# Substitutions in an antibody Fv against the Clp R domain of rice ClpC3

The target was the Clp R domain of the chloroplastic chaperone ClpC3 from Oryza sativa subsp. japonica: FDMFTDKAIKAIMMAQEEARRLGHHAAGSEQLLLGVIGEGTGIGAKVLRGAGLSLKAARAEVEKMAGRGPGMVPMEIKFTPAAKNVLQASQEEAHQLGHNYVGSEHLLLGLLREHGAALVVLKNFQADPSNIRSEVIRMISD

The starting Fv, with heavy (H:) and light (L:) chains each numbered sequentially, was: VH: QVQLVQSGAEVKKPGASVKVSCKASGYTFTDFYIHWVRQAPGQGLEWMGYIDPRRGTAKYNEKFRGKATMTSDTSASTAYMELSSLRSDDTAVYYCARRLLYGIGMGYWGQGTTVTVSS VL: DIVMTQSPSTLSASVGDRVTITCKASQDIRTILAWYQQKPGKAPKLLISDASTLASGVPSRFSGSGSGTEFTLTISSLQPDDFATYFCQQSGSLPLTFGQGTKLEIK

Every structure and binding outcome here was predicted by computation, and none was measured.

1. L:D50W, in CDR-L2, was predicted to weaken binding and was dropped. Neither the starting Fv nor this variant could be placed reliably on the target, so no contacts explained why a bulky indole fared worse than aspartate.

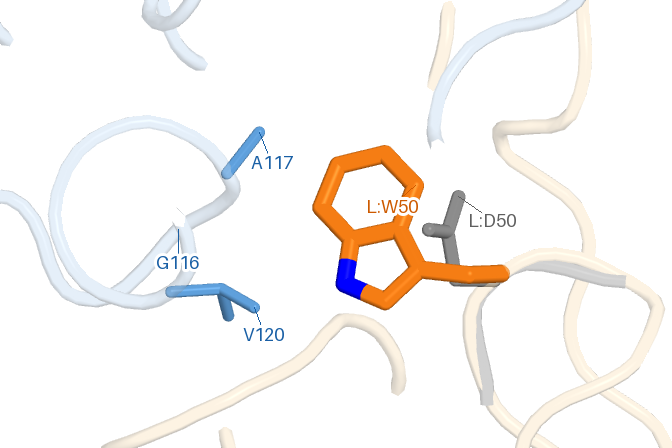
L:D50W near target G116, A117 and V120, with the old binder laid onto the new pose, the old side chain gray, the new one orange and target residues blue. The close-ups each come from a single predicted structure, whose polar contacts are dashed; the text goes by what most predictions agree on, which may be fewer bonds.

2. H:D31F, in CDR-H1, was predicted to boost binding and became the running best. The Fv now took a well-defined position, with the phenylalanine against target helix residues D6, I9 and M13. A nonpolar ring probably suited I9 and M13 better than aspartate, which D6 might also have repelled.

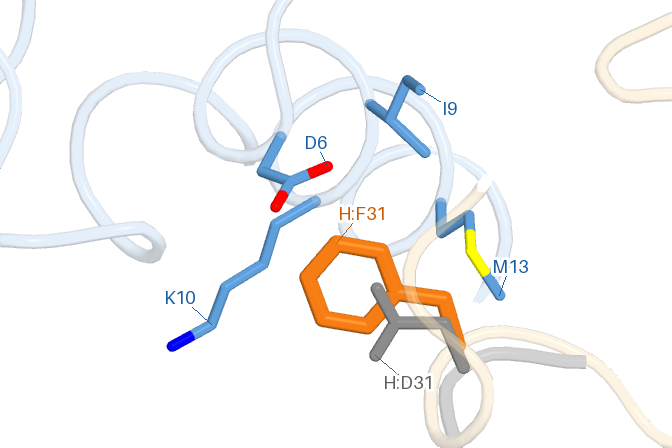
H:D31F with target D6, I9, K10 and M13.

3. H:Y50A, in CDR-H2, was inferior by the score. The tyrosine had rested against target loop residue M75, and with alanine the binding mode became uncertain. The methionine may have needed the ring's broad surface, and the tyrosine stayed.

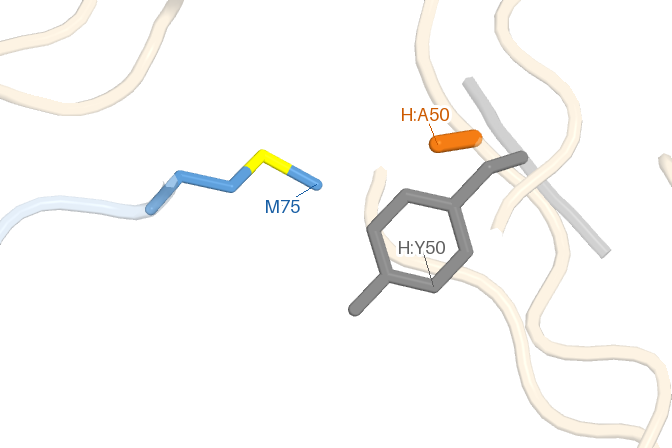
H:Y50A with target M75.

4. L:S91Y, in CDR-L3, was predicted to diminish binding sharply and was discarded. The serine had nestled against target E76 and hydrogen-bonded to it, while its backbone paired with that of M75 and E76. Tyrosine left no dependable placement, perhaps because its rigid ring crowded this pairing.

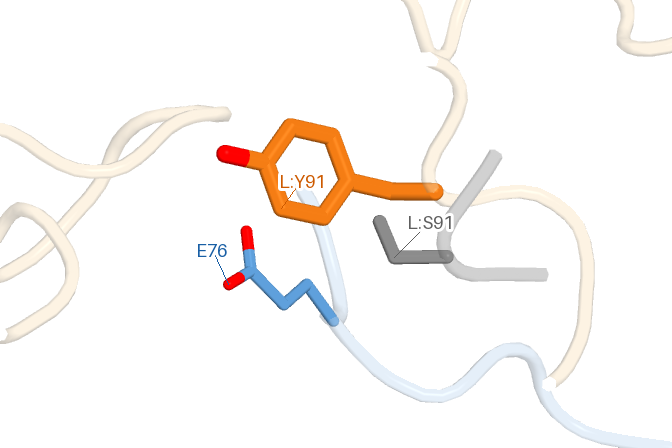
L:S91Y with target E76.

5. With H:L101V, in CDR-H3, binding was predicted to weaken, so leucine remained. It had contacted target F1, I9 and I12, whereas the variant had no clear binding mode. Valine, shorter and branched nearer the backbone, probably fitted this hydrophobic patch less well.

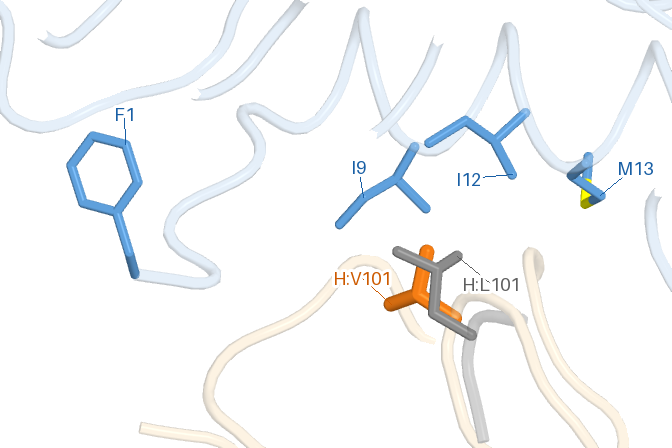
H:L101V with target F1, I9, I12 and M13.

6. H:Y33R, in CDR-H1, was superior by the score and was carried forward. Tyrosine had leaned on target M75, which arginine only grazed. Meanwhile H:L101 and H:Y102 gained contact with target F4, and H:F31 lost M13. The benefit may have come from this resettling more than from any contact of the arginine itself.

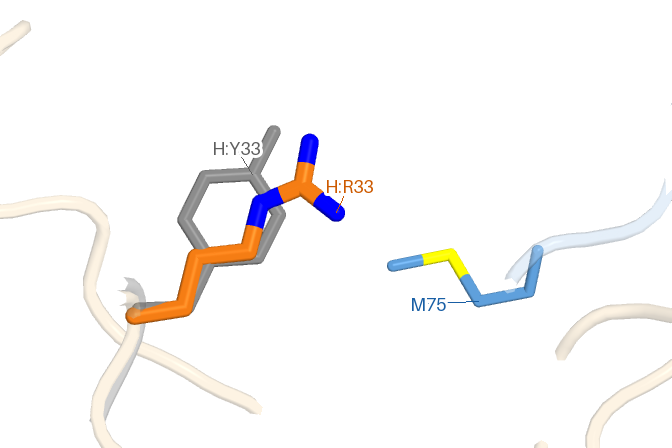
H:Y33R with target M75.

7. H:Y50K was predicted to weaken binding greatly and was rejected. As with alanine, removing the ring that lay against target M75 left the complex ill-defined. A flexible, charged lysine was apparently no replacement for an aromatic face.

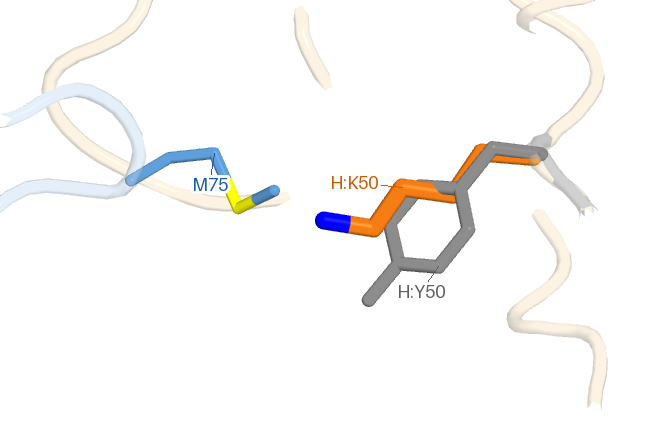
H:Y50K with target M75, the variant laid onto the earlier design's pose.

8. H:Y102I, in CDR-H3, was predicted to strengthen binding and joined the running best. Both side chains touched target F4, F79 and L87, so new partners did not explain the gain. A compact, wholly nonpolar residue may simply have fitted better among them.

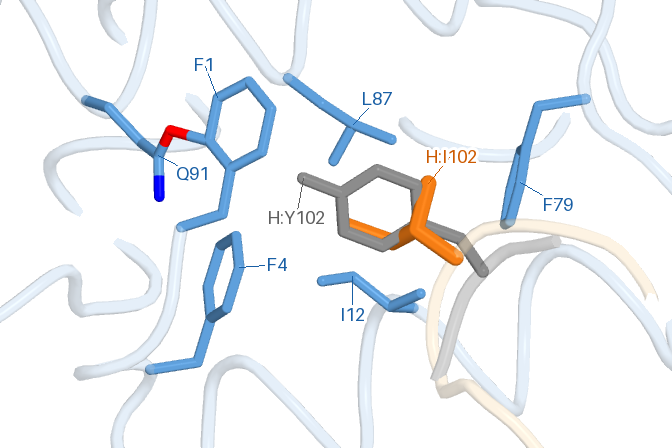
H:Y102I with target F1, F4, I12, F79, L87 and Q91.

9. L:S91Y, tried again on the updated running best, was far inferior by the score and was not kept. Serine's hydrogen bonds to target M75 and E76 again gave way to an uncertain placement. The intervening heavy-chain substitutions had evidently not made the ring tolerable.

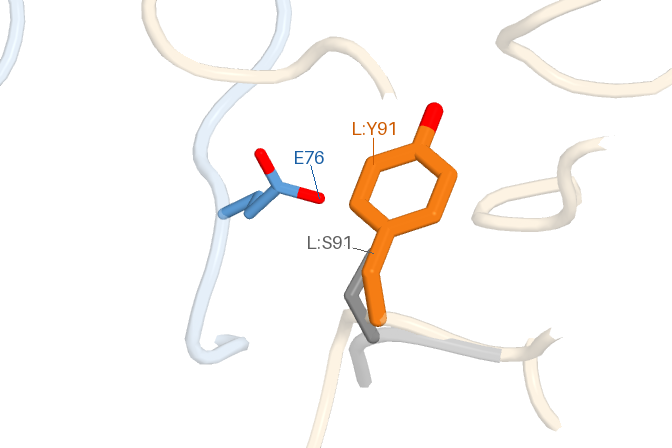
L:S91Y with target E76, the variant laid onto the earlier design's pose.

10. H:I102Q was predicted to diminish binding severely, and isoleucine stayed. It had sat among target F4, F79 and L87, while the glutamine variant found no convincing position. Those side chains offer an amide no good hydrogen-bond partners, which probably made burying it costly.

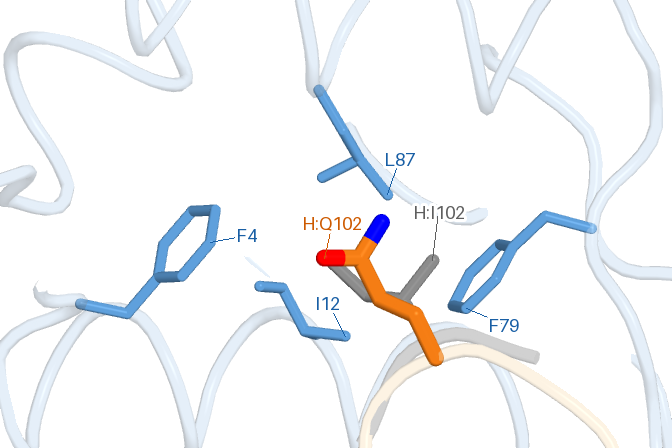
H:I102Q with target F4, I12, F79 and L87.

11. By the score, H:L101I was inferior to the running best and was set aside. Leucine had reached target I9, I12 and M13, and isoleucine lost M13. Although H:F31 picked up K10 and M13, this did not compensate. As with valine, branching near the backbone seemed a poorer fit.

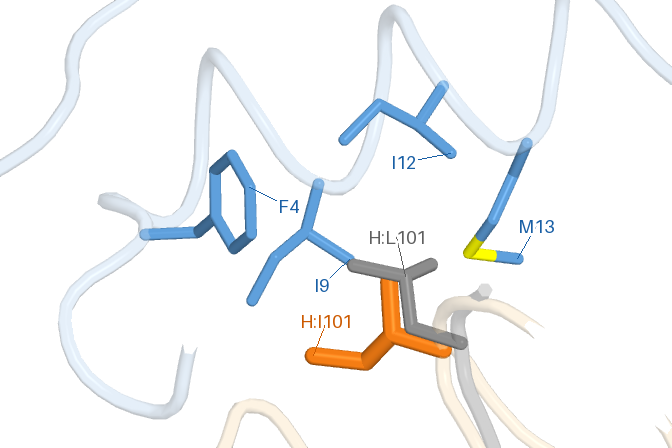
H:L101I with target F4, I9, I12 and M13.

12. L:G92F, in CDR-L3, was predicted to boost binding and was adopted. Glycine had offered only a backbone hydrogen bond to target M75. Phenylalanine preserved that bond and laid its ring against P74, a commonly favorable pairing of aromatic and proline rings that plausibly explained the gain.

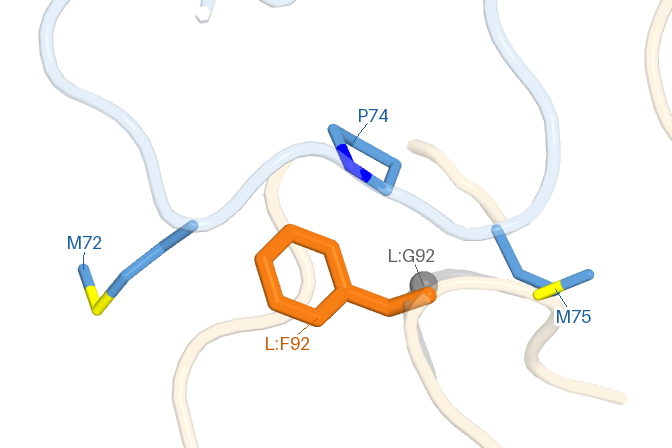
L:G92F with target M72, P74 and M75.

13. With H:F31W, binding was predicted to diminish, so phenylalanine was retained. Tryptophan traded contacts with target D6 and I9 for K10, and H:I102 lost its contact with target F1. The larger ring may not have fitted the spot beside I9.

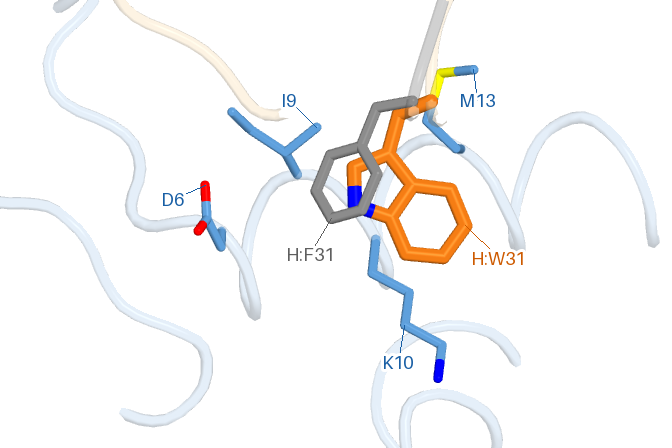
H:F31W with target D6, I9, K10 and M13.

14. H:R33L left predicted binding essentially unchanged, and the running best kept arginine. Both residues only brushed target M75, and H:I102 lost F1 without evident cost. This suggested that the earlier gain at H:33 had not depended on a positive charge.

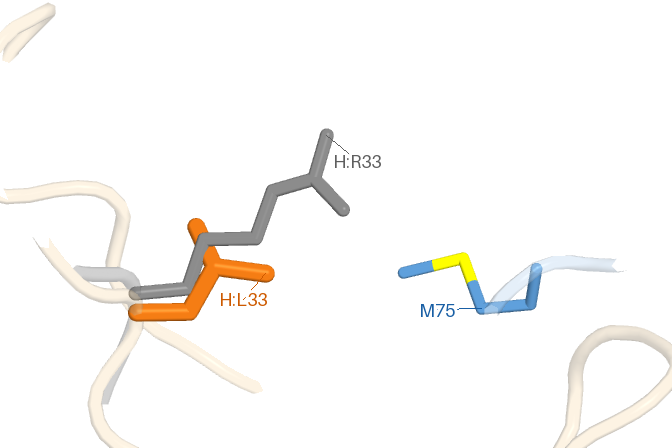
H:R33L with target M75.

15. H:L101M was far inferior by the score and was dropped. Methionine kept target I9 and I12 and exchanged M13 for F4, while H:F31 gained M13. These contacts did not explain so large a loss, though all the replacements here pointed to a preference for leucine's shape.

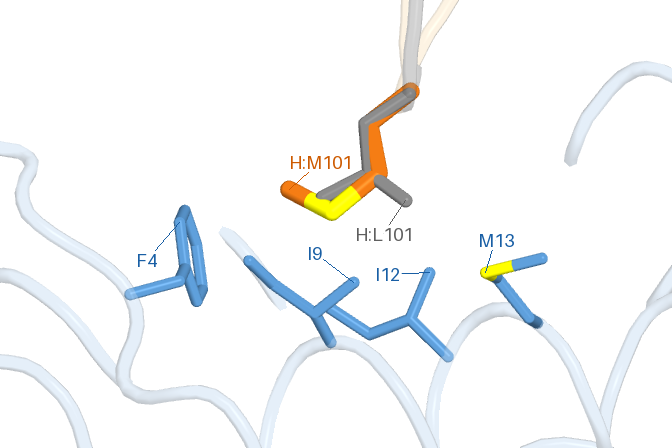
H:L101M with target F4, I9, I12 and M13.

16. L:S93G, in CDR-L3, was about level by the score and was not adopted. Serine and glycine alike made only glancing contact with target M75, so the side chain apparently contributed little. H:I102 again lost target F1.

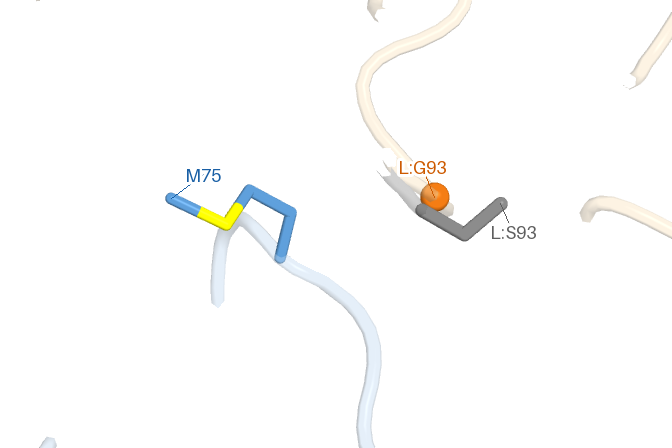
L:S93G with target M75.

17. L:S91R made no appreciable difference to predicted binding, so serine remained. Arginine gave up serine's hydrogen bonds to target M75 and E76, but stayed against E76 and formed a salt bridge with it. Flexibility and charge probably let it compensate where tyrosine could not.

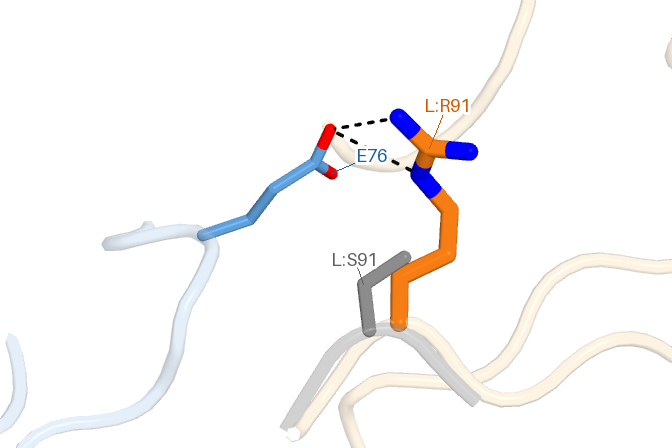
L:S91R with target E76.

The best design overall carried H:D31F, H:Y33R, H:Y102I and L:G92F. It was far superior to the start by the score and had a confidently modelled interface. Its sequence was: VH: QVQLVQSGAEVKKPGASVKVSCKASGYTFTFFRIHWVRQAPGQGLEWMGYIDPRRGTAKYNEKFRGKATMTSDTSASTAYMELSSLRSDDTAVYYCARRLLIGIGMGYWGQGTTVTVSS VL: DIVMTQSPSTLSASVGDRVTITCKASQDIRTILAWYQQKPGKAPKLLISDASTLASGVPSRFSGSGSGTEFTLTISSLQPDDFATYFCQQSFSLPLTFGQGTKLEIK

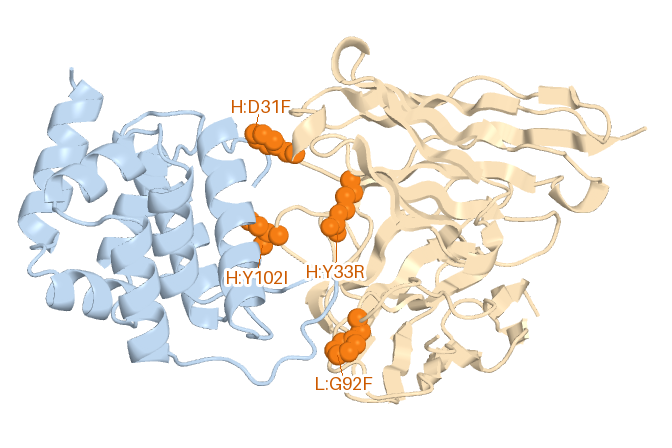
The whole final complex, with the target pale blue, the binder pale orange and side chains that differ from the start as orange spheres.

On the target's hydrophobic surface, the predictions favored nonpolar side chains of particular shapes. These were phenylalanine at H:31 against D6 and I9, leucine at H:101 against I9, I12 and M13, and isoleucine at H:102 among F1, F4, I12, F79 and L87. H:F32 also covered I9 and M13.

Along the target loop from P74 to E76, they favored backbone pairing flanked by aromatic rings. L:S91 and L:F92 supplied the hydrogen bonds, with L:F92 also covering P74, and tyrosine was preferred at H:50. Arginine was an even trade at L:91, while H:33 accepted arginine or leucine and L:93 accepted serine or glycine.

Polar contacts completed the modelled interface, including a salt bridge from L:D50 to target K78. H:T28, H:R99, L:R30 and L:T31 hydrogen-bonded to target D6, Q16, H25 and K78 respectively, though no variant tested those bonds.

The predictions argued against aspartate or tryptophan at H:31, alanine or lysine at H:50, glutamine at H:102, tryptophan at L:50 and tyrosine at L:91. At H:101 they disfavored even valine, isoleucine and methionine, suggesting that this target wanted a matching shape as well as a nonpolar side chain.